The binder covers a patch of a Chlorobaculum nucleotidyltransferase family protein where the two ends of the target chain lie close together. The amino-terminal tail and first helix form one side, the carboxy-terminal strand forms the other, and a further strand, a short helix and a loop complete the surface. All structures and binding effects described here are predicted by computation, not measured.

The target sequence is: MEIPLDMLRTICKECSVRKLSIVGSIARGDEGPESDVDLLVEFKRQGSPLRQYMETKKRFEKLFHRKVDLIERSAMRNKRFEASVLQDEKVIYEA

The starting binder is an antibody Fv: VH: EVQLLESGPGLVKPSQTLSLTCTVSGGSISDSDYAWSWIRQHPGKGLEWIGYILNFRNTFYNPSLKSRVAMSVDTSKNQFSLTLSSVTAADTAVYYCARGEQYRLALDIWGQGTLVTVSS VL: DIQMTQSPSSLSASVGDRVTIACRASQSITSTLNWYQQKPGKAPKLLIYAASNLQSGVPSRFSGSGSGTDFTLTISSVRPEDFATYFCQQSSLLTSTFGQGTKVDIK

Here is the predicted structure of the unmutated complex.
Amino acid sequence: MEIPLDMLRTICKECSVRKLSIVGSIARGDEGPESDVDLLVEFKRQGSPLRQYMETKKRFEKLFHRKVDLIERSAMRNKRFEASVLQDEKVIYEA
Amino acid sequence: EVQLLESGPGLVKPSQTLSLTCTVSGGSISDSDYAWSWIRQHPGKGLEWIGYILNFRNTFYNPSLKSRVAMSVDTSKNQFSLTLSSVTAADTAVYYCARGEQYRLALDIWGQGTLVTVSS
Amino acid sequence: DIQMTQSPSSLSASVGDRVTIACRASQSITSTLNWYQQKPGKAPKLLIYAASNLQSGVPSRFSGSGSGTDFTLTISSVRPEDFATYFCQQSSLLTSTFGQGTKVDIK
């Protein structure tokens, strides 16, 4: 799967992303041809958080031509799930 | 002016681990604008990407090599390194380190290359 | 995994000829396509990045074009110093793949 980093960087700046990581099967290198893209995000902007989240997800889905599972870092509740996600984390953008 | 130089043994025996180091001068390996890559070229053949380090810590490897390859950074020495385990004669190549802008990964600065021969 | 196929594998040209080298991706890619020149015994040198952008210090007789699956490197009027092997590269976050190379010889 191709991930164009210059376009990804542009989206992160325009959507006020502080930190973005790939996680899950793509980060582990065991993804299939139609695997969802799992992203872990930390936003820096306040105001309209739901709109920011939905716009960011939409733009990444357009960029990747795939479903994106966008996980906000502060929204993780389960410590075992969180540890599993962070174990695979590869940071690809940080403001 | 940024320069890269590969160093390490030129001869490695089969089944051993190949270890190479790239020394960066005139710039910082901690510069987050760049990615740091290893590429090899078999005798008389084309170029094969081995892997790179993004943001001075996150590694991405060629799937065909990932079970045998590891890369690391030593920021105090301004170096990044490659190990390739369980080598065979098929791993004989000229090994290059290279720098790329982290978002396009175009390799704008290359080391001179070092030949590594795997032979008994 | 994305395969990059170059054609021709080799060609001969006279000084002043227009030279065209093709690179085809096994699936559609964005502008993450780069071109390199390699002379015997030397490291590769970046010529073109992001399909069509000329690297600083590269002569303007070099140009790149294409999108999707089909990309082209053109030397508008070949010079003696352009005798080399040329590689395309698809480069992205997860993987990078080079074409097998095109050797350009003087006729």

Binder residues carry the label HC (heavy chain) or LC (light chain), and unlabelled residues belong to the target. Numbering runs sequentially along each chain. Initially, CDR-H2 lies along the target's terminal strand, CDR-H3 meets the first helix, and CDR-L1 and CDR-L3 flank the tail. Each variant is compared with its parent, the best design so far, which is replaced only when a variant improves on it.

LC p.Ser92Arg, in CDR-L3, scores below the starting design. The serine rests against Glu2 in the target's tail. Arginine might seem a natural partner for a glutamate, but the variant cannot be placed on the target reliably. Its long side chain may simply lack room.

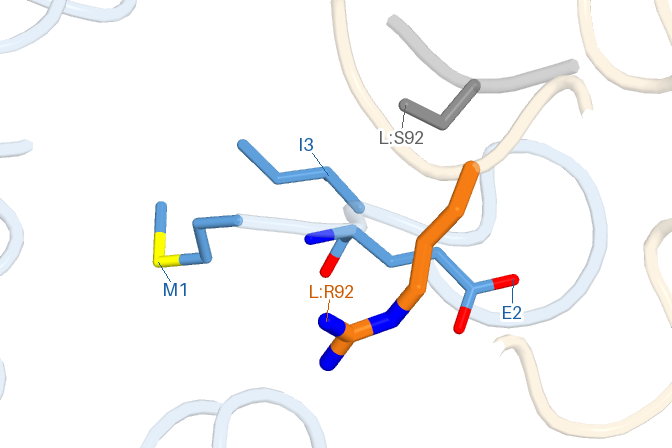
LC p.Ser92Arg near target Met1, Glu2 and Ile3, with the variant laid onto the parent's pose; in close-ups the old side chain is gray, the new one orange and the target blue. Dashes in these pictures mark polar contacts in a single prediction; the description keeps to bonds found in a majority of the models.

With LC p.Leu93Asn, predicted affinity is lower. This CDR-L3 leucine nestles among Ile3, Leu5, Ile22 and Ile92, a hydrophobic cluster drawn from distant parts of the target sequence. Asparagine is similar in size but polar, and its binding mode is uncertain. Burying an amide among hydrocarbon side chains probably costs hydration without supplying replacement hydrogen bonds.

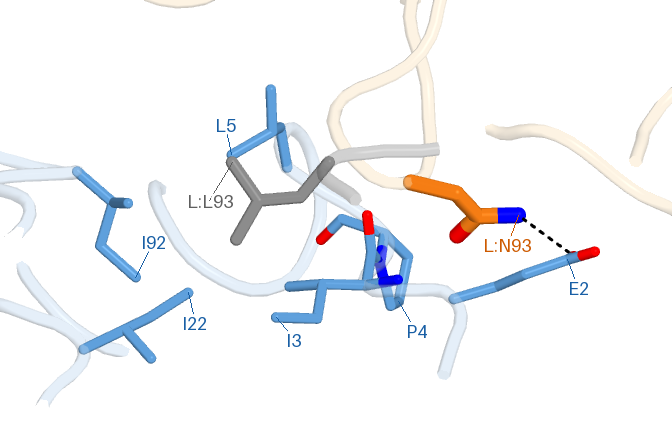
LC p.Leu93Asn with target Ile3, Leu5, Ile22 and Ile92.

HC p.Leu54Asp, in CDR-H2, is predicted to bind much more tightly. The leucine only grazes Ile92, and the aspartate only grazes Val91. The larger change is next door: HC Phe56 now lies against Val91, Ile92 and Tyr93, while HC Asn55 gives up its hydrogen bond to the Val91 backbone. Aspartate may favor a loop shape that presents the aromatic ring to the strand. This variant becomes the parent.

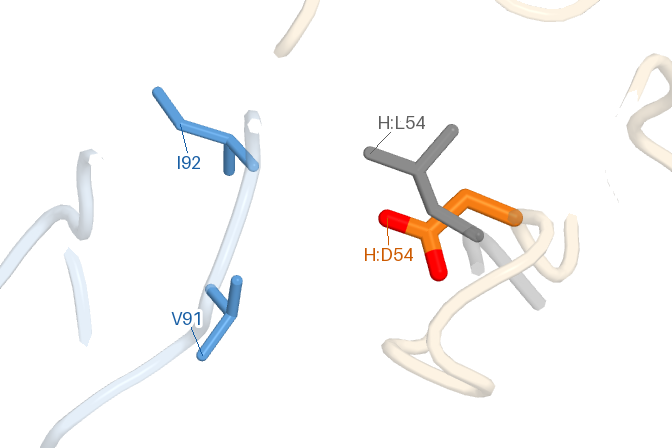
HC p.Leu54Asp beside target Val91 and Ile92.

HC p.Leu105Tyr, in CDR-H3, is expected to hurt binding. Both side chains contact Leu5, so the contacts do not explain the difference. A compact aliphatic group may fit here better than a ring bearing a hydroxyl.

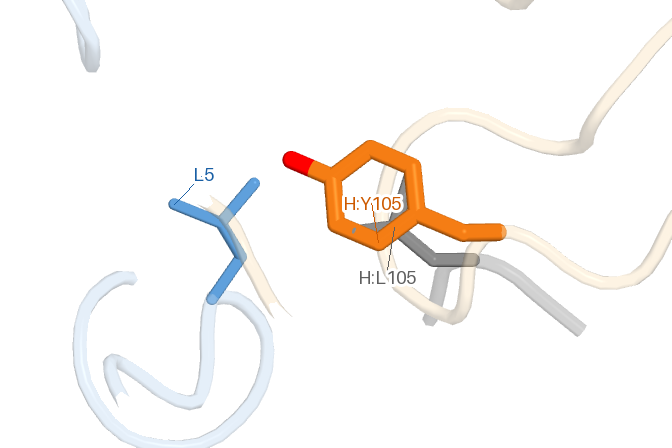
HC p.Leu105Tyr against target Leu5.

The variant HC p.Asp54Gly scores far below the parent. Although the aspartate has just a glancing contact with Val91, the complex with glycine has no dependable geometry. Merely removing the original leucine therefore seems insufficient. Aspartate may help organize CDR-H2, whereas glycine lets the backbone adopt many shapes.

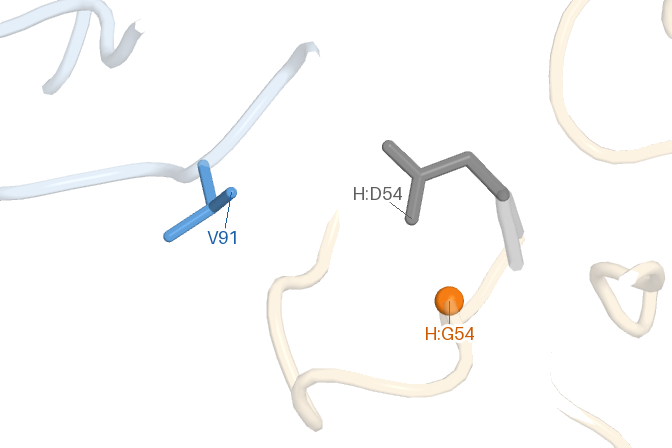
HC p.Asp54Gly near target Val91.

Together, LC p.Ser31Asn in CDR-L1 and LC p.Gln90Asn in CDR-L3 raise predicted affinity. LC Ser31 has no consistent partner on the target, and its replacement brushes Met7. At LC position 90, both amides lightly touch Glu2. These marginal contacts explain little, and neither edit can be credited alone. Both are carried into the new parent.

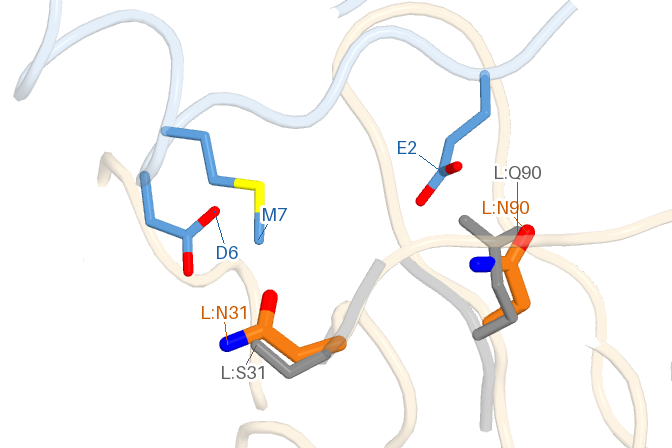
LC p.Gln90Asn and LC p.Ser31Asn with target Glu2, Asp6 and Met7.

LC p.Asn31Gly is predicted to bind more weakly. Glycine trades the light touch on Met7 for a backbone hydrogen bond to Glu2, which also gains packing from LC Ile2 and a hydrogen bond from LC Asn90. However, LC Thr30 stops packing against Glu2 and Met7, and LC Thr32 loses its hydrogen bond to Glu2. The new arrangement apparently does not repay the loss of the threonine contacts.

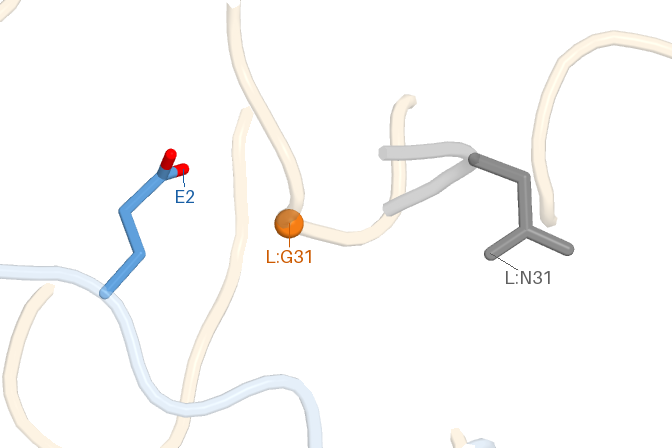
LC p.Asn31Gly near target Glu2, with the parent laid onto the variant's pose.

On the current parent, LC p.Ser92Arg gives a much lower predicted affinity. The serine now sits against both Glu2 and Ile3, and arginine again leaves the binder's placement unresolved. Seeing this in two backgrounds strengthens the inference that a favorable charge cannot make up for poor fit.

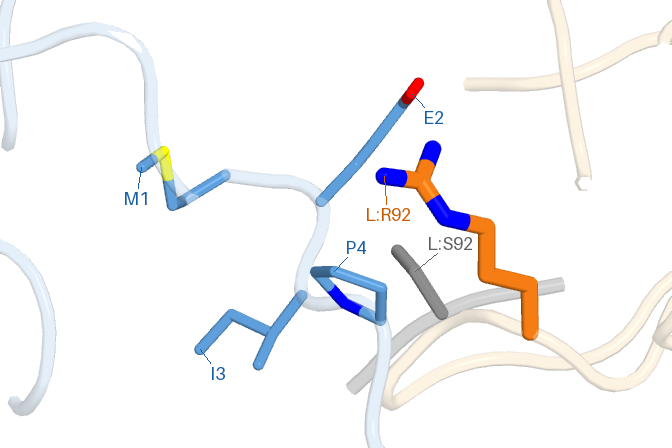
LC p.Ser92Arg with target Met1, Glu2, Ile3 and Pro4.

Combining LC p.Asn31Arg with LC p.Ser92Trp is expected to hurt greatly. Small residues that lie by Met7, Glu2 and Ile3 give way to very large ones, and no trustworthy model of the complex emerges. Crowding around the tail is plausible, but the effect cannot be assigned to either edit.

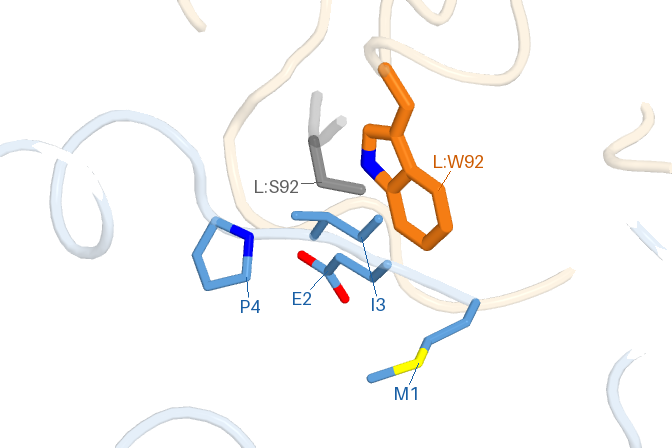
LC p.Ser92Trp, one edit of the pair, beside target Met1, Glu2, Ile3 and Pro4.

The pair HC p.Phe56Trp and HC p.Gln102Met scores well below the parent, a large drop. In CDR-H2, the phenylalanine spans Val91, Ile92, Tyr93 and Glu94, whereas tryptophan misses Glu94 despite its greater size. In CDR-H3, methionine skims Leu5 just as glutamine does, and HC Tyr103 loses contact with Tyr93. The larger ring may sit less well on the strand, though methionine could equally be responsible.

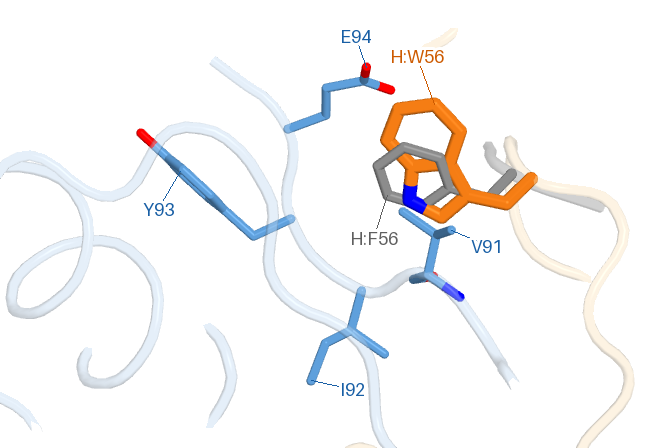
HC p.Phe56Trp, one edit of the pair, over target Val91, Ile92, Tyr93 and Glu94.

HC p.Gln102Arg is predicted to bind more tightly. Arginine keeps the slight contact with Leu5 and just reaches Glu94. No salt bridge is modelled, but attraction to the nearby carboxylate may contribute. HC Tyr103 again parts from Tyr93, suggesting that this contact is dispensable. The edit joins the parent.

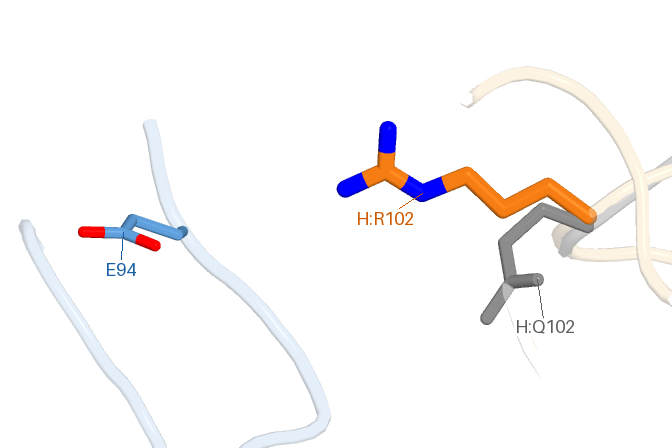
HC p.Gln102Arg near target Glu94.

Predicted affinity is far lower with HC p.Phe60Lys. This CDR-H2 ring lies against Lys90, and an aromatic face suits both the hydrocarbon stem and the charged tip of a lysine. With the edit, the docking becomes uncertain. Removing the ring and bringing two positive charges together could both contribute.

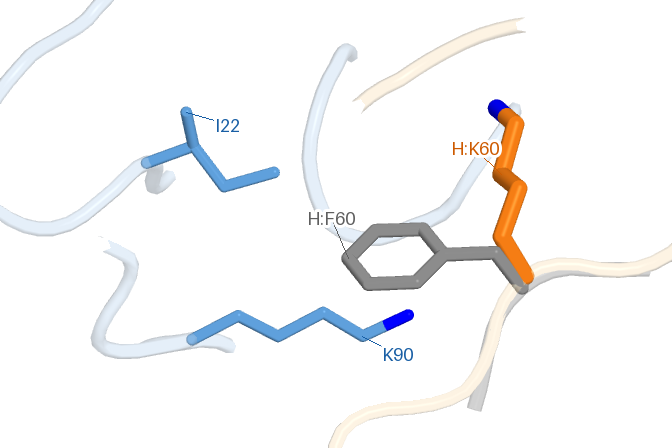
HC p.Phe60Lys with target Ile22 and Lys90, the variant laid onto the parent's pose.

LC p.Ile29Phe, in CDR-L1, is predicted to bind much more weakly. Isoleucine presses against Glu2, while phenylalanine makes no lasting contact with the target. Neighboring LC Thr30 also loses its packing and both its backbone and side-chain hydrogen bonds to Glu2. The isoleucine probably helps hold the loop in the shape that grips this glutamate.

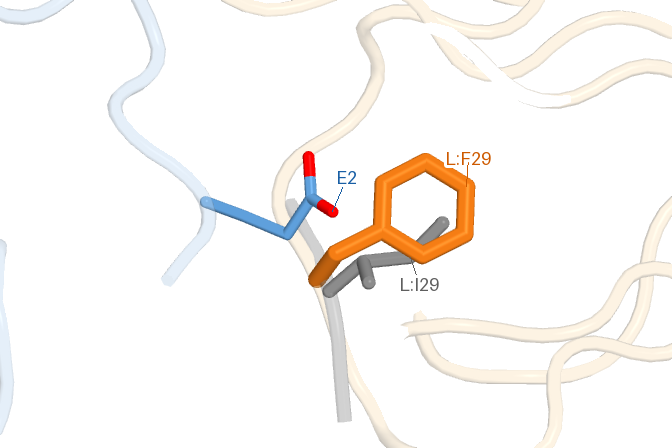
LC p.Ile29Phe near target Glu2.

LC p.Ser92Asn scores about level with the parent. Asparagine stays against Glu2 and exchanges packing on Ile3 for a hydrogen bond to that residue's backbone. A small polar side chain seems to be tolerated here, but the new bond brings no evident net gain. The parent keeps serine.

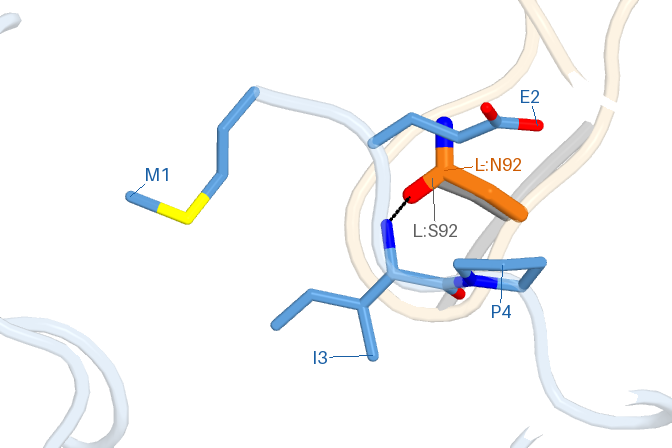
LC p.Ser92Asn with target Met1, Glu2, Ile3 and Pro4.

With LC p.Thr30Asp, binding is predicted to be weaker. This CDR-L1 threonine hydrogen-bonds to Glu2 through backbone and side chain, and packs against Glu2, Pro4 and Met7. Aspartate retains only Met7, and LC Ile29 also lets go of Glu2. A likely reason is that a hydroxyl able to donate to the glutamate has become a carboxylate that repels it.

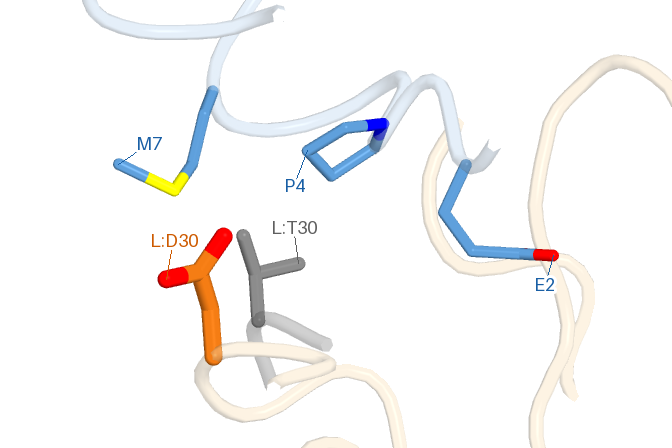
LC p.Thr30Asp with target Glu2, Pro4 and Met7.

LC p.Ile29Thr together with LC p.Ser92Tyr scores far below the parent. Tyrosine adds Pro4 to the serine's contacts with Glu2 and Ile3, LC Leu94 reaches Met1, and the LC Ile2 backbone bonds to Glu2. But LC Thr29 has no stable target contact, LC Thr30 loses its whole grip on Glu2, and LC Asp1 comes near that like-charged residue. The loss at LC Thr30 echoes LC p.Ile29Phe, although the two edits here cannot be separated.

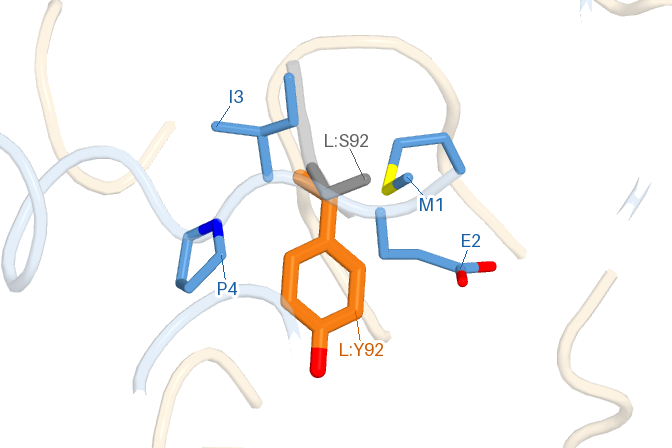
LC p.Ser92Tyr, one edit of the pair, with target Met1, Glu2, Ile3 and Pro4.

HC p.Arg104Thr, in CDR-H3, leaves predicted affinity essentially unchanged. The arginine forms a salt bridge with Asp6 but also lies close to Arg9, while threonine engages neither. Attraction and repulsion may roughly cancel, so a salt bridge has to be judged with its surroundings. Arginine stays in the parent.

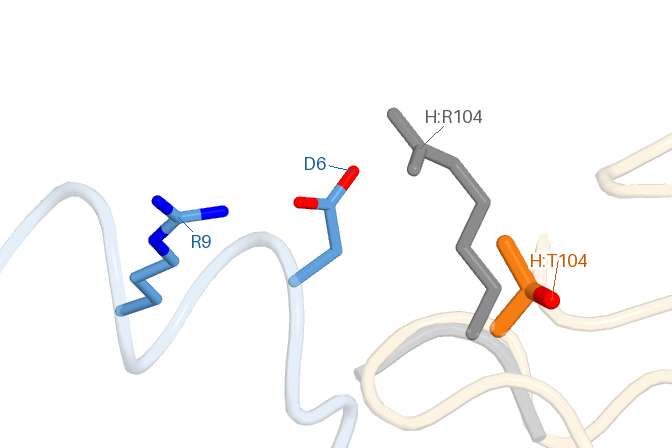
HC p.Arg104Thr near target Asp6 and Arg9.

HC p.Tyr103Ser, also in CDR-H3, is expected to hurt. Tyrosine covers Leu5, Asp6 and Arg9 on the first helix. Serine packs only against Asp6, though it hydrogen-bonds to Arg9 and makes a backbone-to-backbone bond with Asp6. The like-charge approach to Arg9 shifts from HC Arg104 to HC Arg102. The polar bonds apparently do not replace the ring's broad coverage.

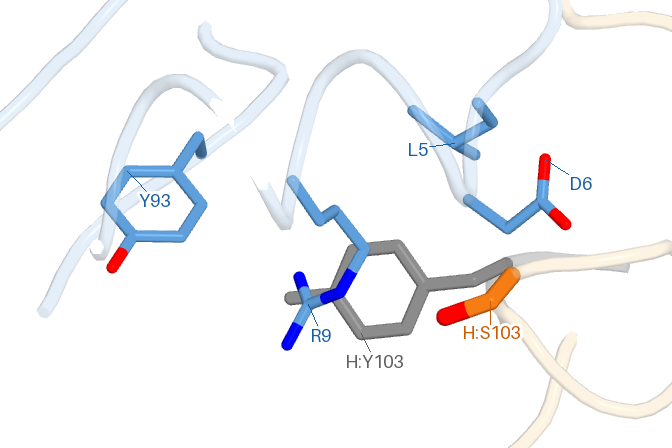
HC p.Tyr103Ser with target Leu5, Asp6, Arg9 and Tyr93.

The best design overall carries HC p.Leu54Asp, HC p.Gln102Arg, LC p.Ser31Asn and LC p.Gln90Asn. It scores far above the starting design, and its interface is modelled with confidence.

Its sequence is: VH: EVQLLESGPGLVKPSQTLSLTCTVSGGSISDSDYAWSWIRQHPGKGLEWIGYIDNFRNTFYNPSLKSRVAMSVDTSKNQFSLTLSSVTAADTAVYYCARGERYRLALDIWGQGTLVTVSS VL: DIQMTQSPSSLSASVGDRVTIACRASQSITNTLNWYQQKPGKAPKLLIYAASNLQSGVPSRFSGSGSGTDFTLTISSVRPEDFATYFCQNSSLLTSTFGQGTKVDIK

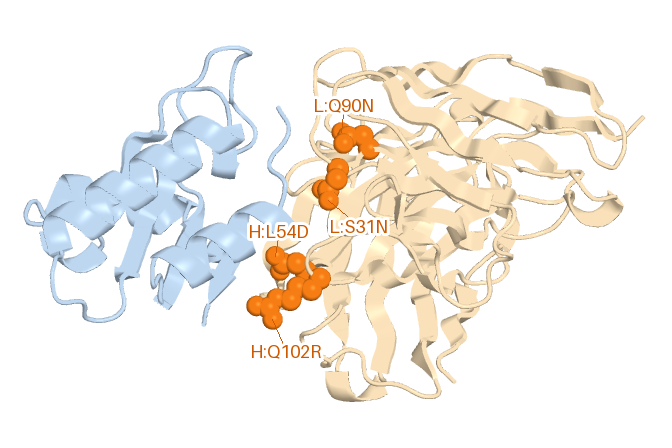
The whole final complex, with the target pale blue, the binder pale orange and side chains that differ from the start shown as orange spheres.

For this target, the predictions favor a binder that grips the tail while covering the nearby hydrophobic surface. Glu2 is best served by neutral hydrogen-bond donors, LC Thr30 and LC Thr32, supported by LC Ile29. The cluster of Ile3, Leu5, Ile22 and Ile92 suits a leucine at LC position 93, with LC Leu94 alongside on Ile3 and Ile26. The first helix takes an aromatic ring at HC position 103 and a leucine at HC position 105. Along the terminal strand, HC Phe60 covers Lys90 and HC Phe56 covers Val91 through Glu94, while HC Asn58 and HC Thr59 supply hydrogen bonds.

The predictions also favor HC Asp54, HC Arg102 and the pair LC Asn31 and LC Asn90, all of which hardly touch the target and may act through loop shape or, for the arginine, charge. They argue for keeping LC position 92 small and polar, and against a carboxylate at LC position 30, an amide in the hydrophobic cluster, a lysine facing Lys90, or glycine at HC position 54 or LC position 31. Added hydrogen bonds are not expected to help when they come at the expense of established packing.